# Substitutions in a minibinder against the EPSIN 1 ENTH domain

The target was the ENTH domain of clathrin interactor EPSIN 1 from Arabidopsis thaliana.

Target sequence: LKVLKVPEMEQKVLDATDNEPWGPHGTALAEIAQATKKFSECQMVMSVLWTRLSETGKDWRYVYKALAVIDYLISNGSERAVDEIIEHTYQISSLTSFEYVEPNGKDVGINVRKKAENIVALLNNKEKISEIR

Starting minibinder: ETLRERFFRIYRRYMREFGGDPEIRRYLMRARDYVRDVENLDHLEVPVDNFEDDFARFVRKLRRRRRRRRNQ

Here is the predicted structure of the unmutated complex.
Amino acid sequence: LKVLKVPEMEQKVLDATDNEPWGPHGTALAEIAQATKKFSECQMVMSVLWTRLSETGKDWRYVYKALAVIDYLISNGSERAVDEIIEHTYQISSLTSFEYVEPNGKDVGINVRKKAENIVALLNNKEKISEIR
Amino acid sequence: ETLRERFFRIYRRYMREFGGDPEIRRYLMRARDYVRDVENLDHLEVPVDNFEDDFARFVRKLRRRRRRRRNQ
């Protein structure tokens, strides 16, 4: 017997930022961006994303996909979402030094580092943000 | 060779070799659908770069699971 259920939008963000090889899918991104127009849903979306960014090691895809959602929100999310992302530039910037090498020697951490670098560059350019919105 | 071209070259080879197995075929078709539907091509680099390794991992897990069922 289930006692608690995760709110629907929280589950959608969790699904979009999972450890599967593929994703986030465009329909999920669009739904998440639309949800950021409402205050309470935006809080929930951003909370899950910040938590995902704290993952490390073999769970690097959680971080990478959260960055992909954040990148989408800069272009397509509410102004509230963009403002919060800008306020968290420091957290995103810390991921530019993310490290993880798979047991086979493959440096997959570079995927997180590159995505973080591109986002930080965009966040430091307010004119560019205005252009892409 | 673009990321999409590289993906589909590998995808077609895997479908020829392994596509007779319905579970493998479904896995490959899900990957294909994502690559076809992605709007931002920057989002393809990571999945395509890891495609072969992820596929090998999937097949190993599938075969391990099938051996356990046969052995009880």
């Amino acid at each position: 017997l289930k006692v608690l259920k995760v709110p629907e939008m929280e589950q959608k963000v969790l699904d979009a930022t999972d450890n599967e090889p593929w994703g986030p899918h465009g329909t999920a991104l669009a739904e998440i961006a639309q949800a950021t127009k409402k205050f309470s849903e935006c809080q929930m979306v951003m909370s899950v994303l910040w938590t995902r960014l704290s993952e490390t090691g073999k769970d690097w895809r959680y971080v990478y996909k959260a960055l992909a959602v954040i990148d989408y929100l800069i272009s397509n999310g509410s102004e509230r979402a963009v403002d919060e992302i800008i306020e968290h530039t420091y957290q995103i910037s810390s991921l530019t030094s993310f490290e993880y090498v798979e047991p086979n020697g493959k440096d997959v951490g570079i995927n997180v580092r590159k995505k973080a670098e591109n986002i930080v560059a965009l966040l430091n350019n307010k004119e560019k943000i205005s252009e892409i919105r | 060779e673009t990321l999409r071209e590289r993906f589909f070259r590998i995808y077609r080879r895997y479908m020829r070799e392994f596509g007779g197995d319905p579970e493998i075929r479904r896995y490959l078709m899900r990957a294909r659908d994502y690559v076809r539907d992605v709007e931002n091509l920057d989002h393809l680099e990571v999945p395509v770069d890891n495609f072969e390794d992820d596929f090998a991992r999937f097949v190993r897990k599938l075969r391990r699971r099938r051996r356990r069922r046969r052995n009880q």

All structures and binding effects described here were predicted by computation, and none was measured.

## Step 1: D49W

Grafting D49W onto the starting design, the first template, loosened its predicted grip on the target. D49, in binder helix 3, had only grazed target K106. With tryptophan there, the binder could not be placed reliably, so no new contacts were available to explain the loss. The added bulk or the missing negative charge may have been responsible. The template kept D49.

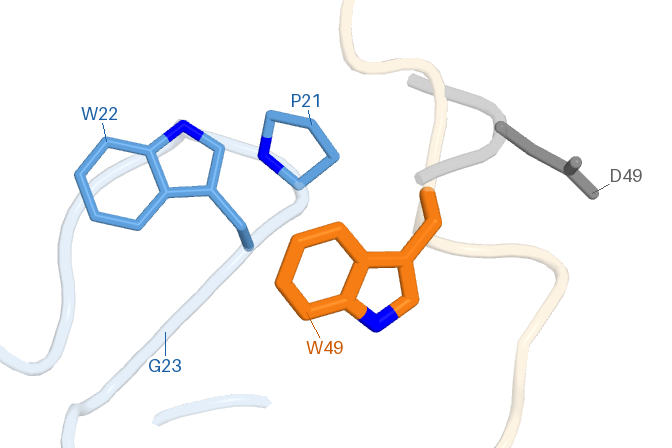
D49W near target P21, W22 and G23, with the old binder laid onto the new pose, the old side chain gray, the new one orange and target residues blue. Dashes in these pictures mark polar contacts in a single prediction; the text counts only contacts that most of the models share.

## Step 2: N50L

N50L appeared to leave predicted affinity for the target far higher. In helix 3, N50 had made a hydrogen bond to target K106. Leucine instead nestled against target W60, K106 and V108, whose aromatic ring and aliphatic carbons plausibly suited a nonpolar side chain better than an amide. Elsewhere, binder D49 gained a salt bridge to target K106, and binder Y34 lost its hydrogen bond to the backbone of target G23. The L50 design became the template.

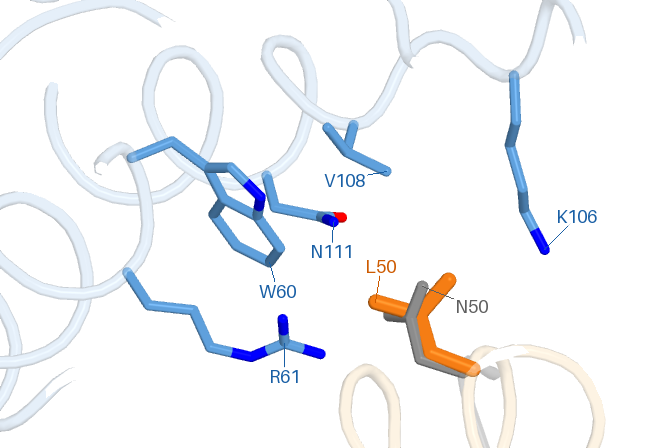
N50L among target W60, R61, K106, V108 and N111.

## Step 3: R57K

In terms of computed binding, R57K was neither a gain nor a loss relative to the template. R57, in helix 3, had formed a salt bridge with target E102 while lying near the positive charge of target R61. Lysine kept the bridge and avoided that close approach, which suggested that the repulsion cost little and that either basic residue would serve. R57 stayed.

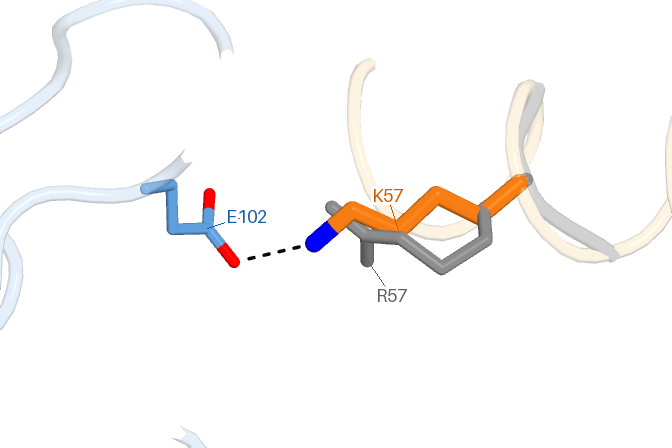
R57K beside target E102.

## Step 4: D49N

Following D49N, the modelled complex was less stable. The salt bridge from this helix 3 aspartate to target K106 gave way to a glancing contact, and binder L50 also stopped touching that lysine. Asparagine is about the size of aspartate but neutral, so the result pointed to a role for the charge, which tryptophan had also removed in step 1. The substitution was dropped.

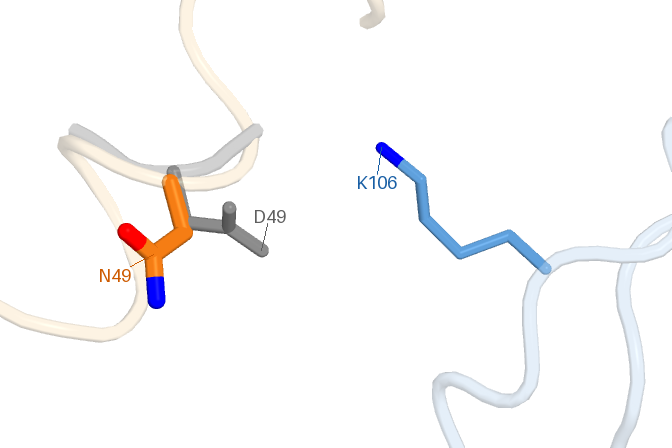
D49N beside target K106.

## Step 5: D37E and H43M

Together, D37E and H43M seemed to help predicted binding slightly. In helix 2, D37 had made no lasting contact with the target, whereas the longer glutamate reached target H25, lying against it and forming a hydrogen bond. In helix 3, H43 had only brushed target L29, while methionine settled onto the small nonpolar side chains of target P24 and A68. Binder Y34 also picked up contact with target P24.

Either substitution could have supplied the small gain, and this step did not separate them. Both entered the template.

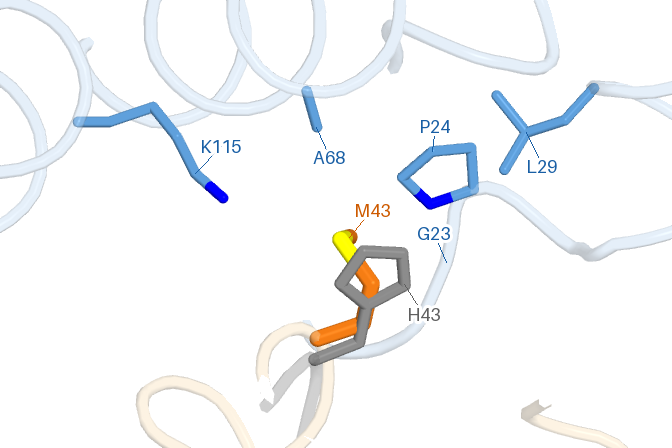
H43M with target G23, P24, L29, A68 and K115.

## Step 6: M43Q

Introducing M43Q into the template weakened its computed hold on the target. Glutamine exchanged the packing of methionine against target P24 and A68 for a hydrogen bond to the P24 backbone. Binder Y34 left target P24 and regained its bond to the target G23 backbone, binder E37 lost its bond to target H25, and binder D53 no longer sat near the like charge of target E102. The new polar contacts apparently did not repay what was lost. M43 was retained.

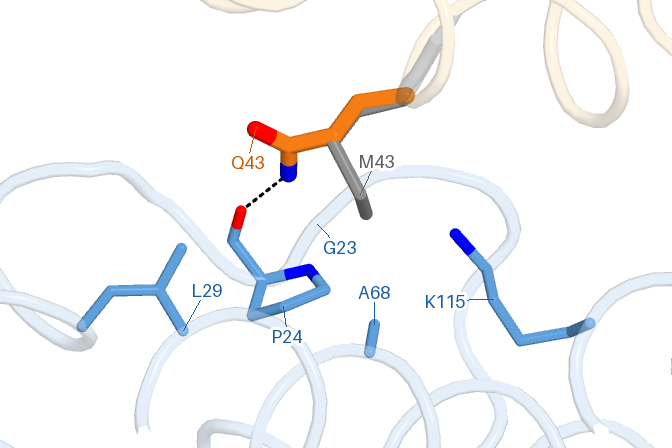
M43Q with target G23, P24, L29, A68 and K115.

## Step 7: L50N

The reversion L50N appeared to leave predicted affinity far lower. Leucine had rested on target W60, K106 and V108, and with asparagine no dependable binding arrangement emerged. This template seemed to rely heavily on that nonpolar contact, in line with step 2, although there were no new contacts to confirm the reason. L50 stayed.

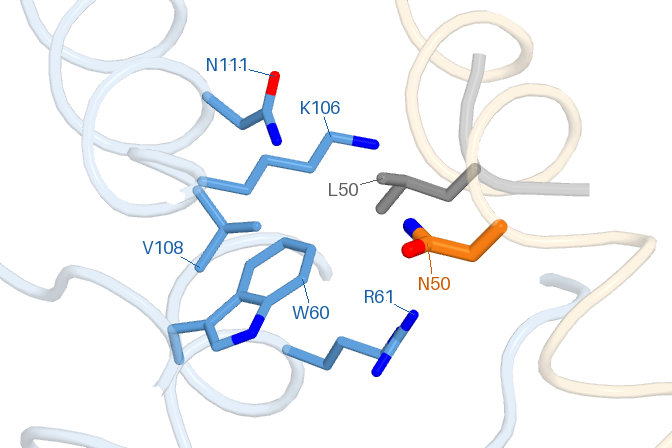
L50N among target W60, R61, K106, V108 and N111.

## Step 8: P47F

For modelled binding, P47F was an improvement over the template. P47, in helix 3, had touched target W22, and phenylalanine covered both W22 and neighbouring target P21. Binder Y27 and R30 also closed in on target W22, while binder F7 lost touch with it. Binder Y34 gave up its packing and backbone hydrogen bond at target P24 and bonded to the backbone of target G23.

The aromatic ring probably enclosed this target loop more fully. Replacing proline, which constrains the backbone, may also have let the helix settle differently. F47 was carried forward.

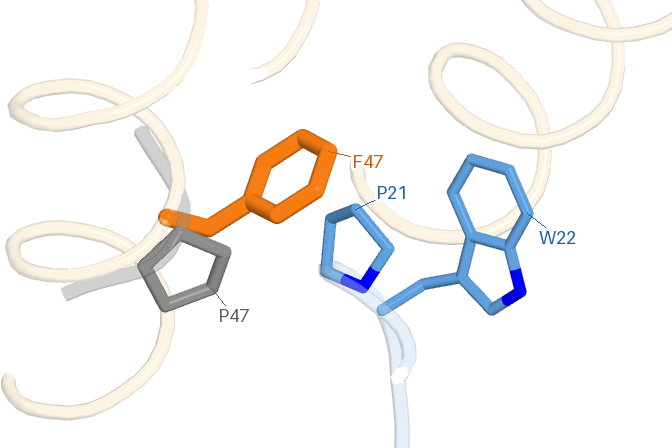
P47F beside target P21 and W22.

## Step 9: E37H

After E37H, the complex was predicted to be about equally stable. Histidine found no persistent partner, so the hydrogen bond and packing between this helix 2 position and target H25 disappeared. Binder Y34 lost its bond to the target G23 backbone, while binder M43 gained contact with target Y64. Either the link from E37 was worth little or the new packing offset its loss. The template kept E37.

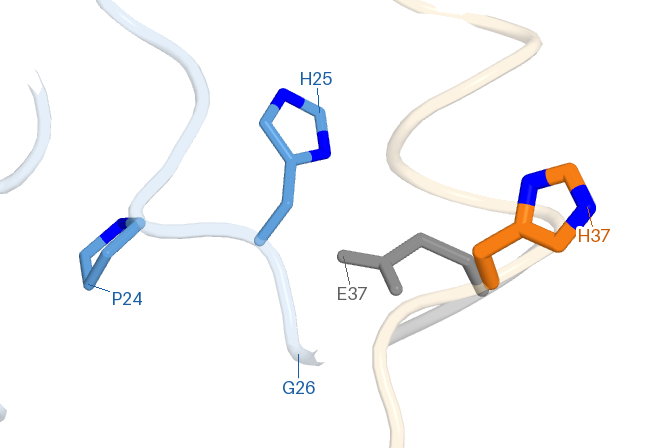
E37H near target P24, H25 and G26.

## Step 10: L50N

Repeated on the template containing F47, L50N seemed not to matter for predicted binding. Asparagine formed a hydrogen bond to target K106 in place of the leucine contacts with target W60, K106 and V108. Binder Y34 also came off target H25, and binder M43 off target A68.

These contacts did not explain why the large penalty of step 7 had vanished. The two templates differed only by P47F, so better packing around target W22 may have held the binder in place without the leucine. L50 remained in the template.

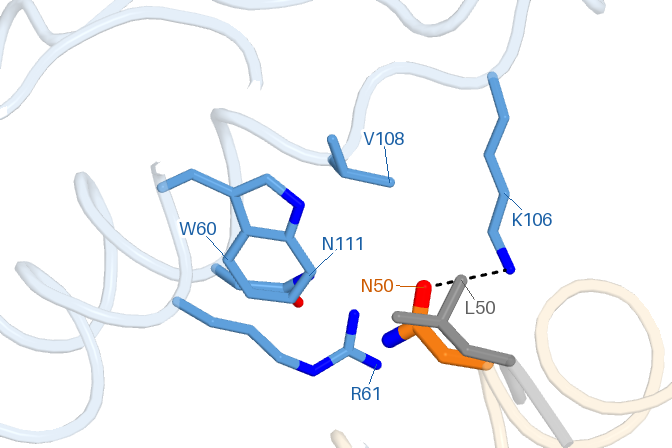
L50N with target W60, R61, K106, V108 and N111.

## Step 11: F47Y

Placing F47Y on the template left its expected grip essentially unchanged. Tyrosine lay against target P21 and W22 as phenylalanine had, although binder Y34 lost contact with target H25. The shared ring appeared to be the useful feature, with the hydroxyl adding no evident benefit. F47 was kept.

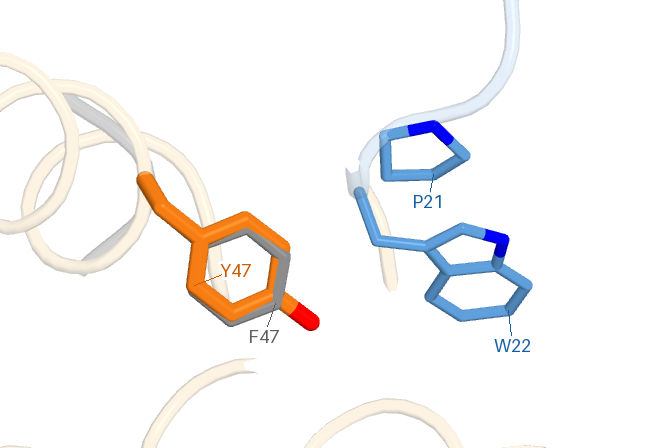
F47Y beside target P21 and W22.

## Step 12: R57K

On the current template, R57K appeared to leave computed affinity about where it was. As in step 3, lysine preserved the salt bridge to target E102 and stood clear of target R61. Binder Y34 lost its packing against target H25 without apparent cost. The two basic side chains again looked interchangeable, and R57 stayed.

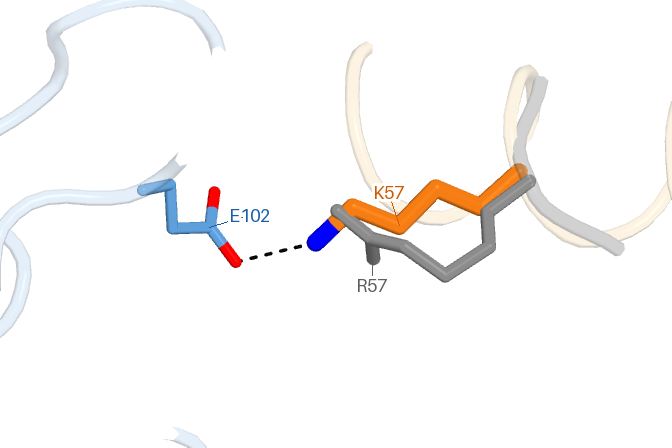
R57K with target E102.

## Step 13: M43D

In predicted binding, M43D neither gained nor lost ground against the template. The nonpolar contacts with target P24 and A68 were replaced by a hydrogen bond to target Y64 and a salt bridge to target K115, while binder Y34 left target H25.

Position 43 thus seemed to have both nonpolar and charged partners within reach. Aspartate may have recovered through its charge what neutral glutamine could not, though the two were tried on different templates. M43 was retained.

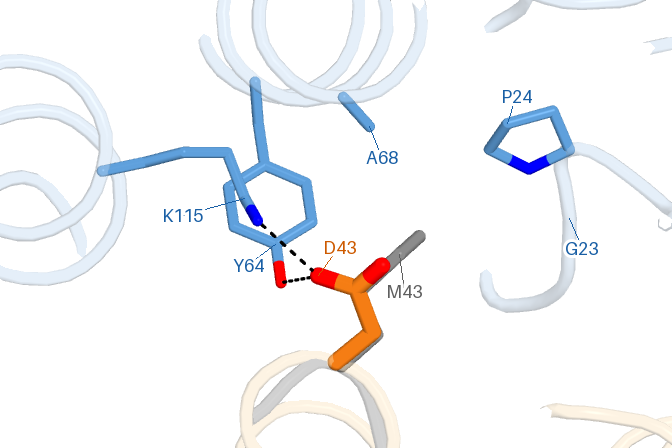
M43D with target G23, P24, Y64, A68 and K115.

## Step 14: V46L

Following V46L, the computed complex was less stable. V46, in helix 3, had sat against target Y64 and N111, and leucine kept both while also reaching target W60. Binder D42 gained a salt bridge to target K115, and binder R57 moved clear of target R61. However, binder M43 lost target A68 and binder Y34 lost target H25.

The contacts alone did not account for the decline, since the same losses had been tolerated in step 10. Possibly the longer side chain fitted less well and nudged the helix out of position. The template kept V46.

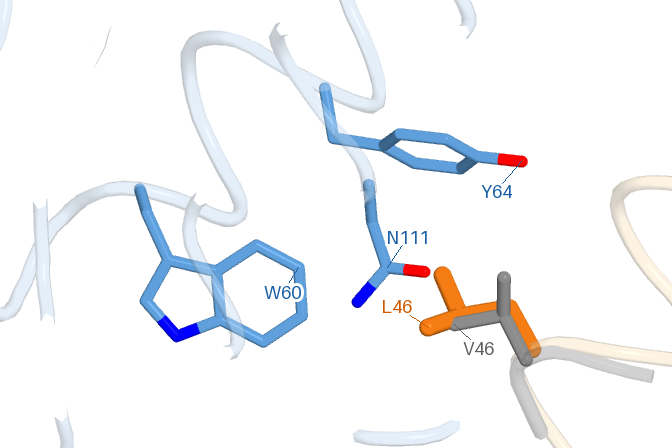
V46L among target W60, Y64 and N111.

## Step 15: R30I and D53K

The pair R30I and D53K seemed to make little difference to modelled binding. In helix 2, isoleucine touched target W22 as arginine had. In helix 3, D53 had made a hydrogen bond to target N104 and a salt bridge to target K106, while sitting near the negative charge of target E102. Lysine simply lay against target N104 and K106. Binder Y34 and E37 both lost their contacts with target H25.

Losing an attraction along with a repulsion may have evened out, but opposing effects of the two substitutions could not be excluded. Neither was adopted.

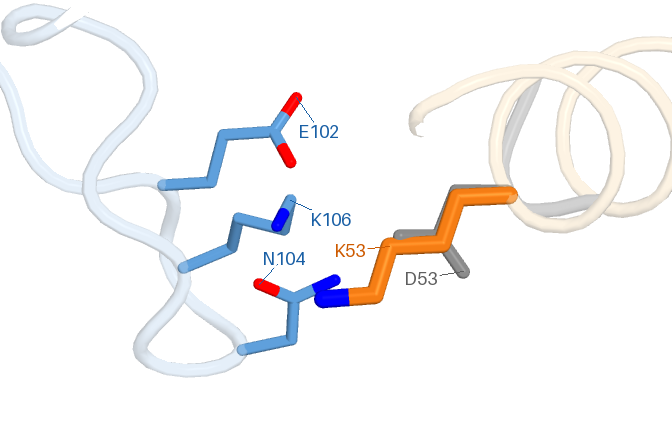
D53K near target E102, N104 and K106.

## Step 16: D53H

Grafting D53H onto the template left its predicted hold about the same. Histidine kept the hydrogen bond to target N104 and gave up the salt bridge to target K106. It also packed against and bonded to target E102, where aspartate had faced a like charge. Binder R57 lost both its bridge to target E102 and its proximity to target R61, and a backbone hydrogen bond between binder D49 and target K106 disappeared. Gains and losses plausibly cancelled, and D53 stayed.

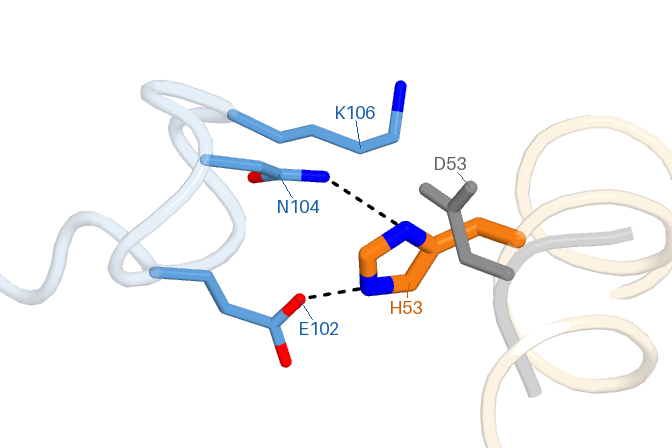
D53H near target E102, N104 and K106.

## The final design

The best design was the template established in step 8, carrying D37E, H43M, P47F and N50L. It was predicted to bind far better than the starting design, and its interface was modelled with confidence.

Final sequence: ETLRERFFRIYRRYMREFGGDPEIRRYLMRARDYVREVENLDMLEVFVDLFEDDFARFVRKLRRRRRRRRNQ

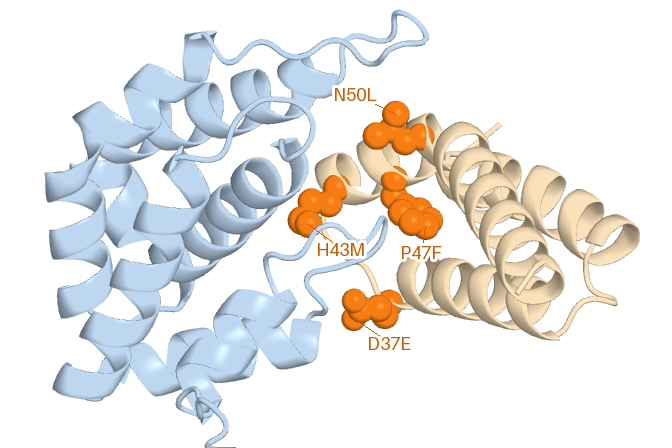
The whole final complex, with the target pale blue, the binder pale orange and the side chains that differ from the start as orange spheres.

## What this target wants from a binder

The predictions favored nonpolar cover on two target patches. An aromatic residue at binder position 47, either F or Y, suited target P21 and W22, with binder Y27, R30, A31 and Y34 also gathered around the tryptophan. Leucine at binder position 50 suited target W60, K106 and V108. Asparagine there was much poorer unless F47 was present.

Nearby in the binder, the predictions preferred compact valine at 46, against target Y64 and N111, and aspartate at 49, near target K106. Binder position 43 accepted methionine facing target P24 and A68, or aspartate facing target Y64 and K115. Binder D54 paired with target R61 but was never varied.

Other polar positions of the binder were more forgiving: E or H served at 37, D or H at 53, and R or K at 57 opposite target E102. The binder choices to avoid, by these predictions, were tryptophan or asparagine at 49, glutamine at 43, leucine at 46, and proline at 47, above all in combination with asparagine at 50.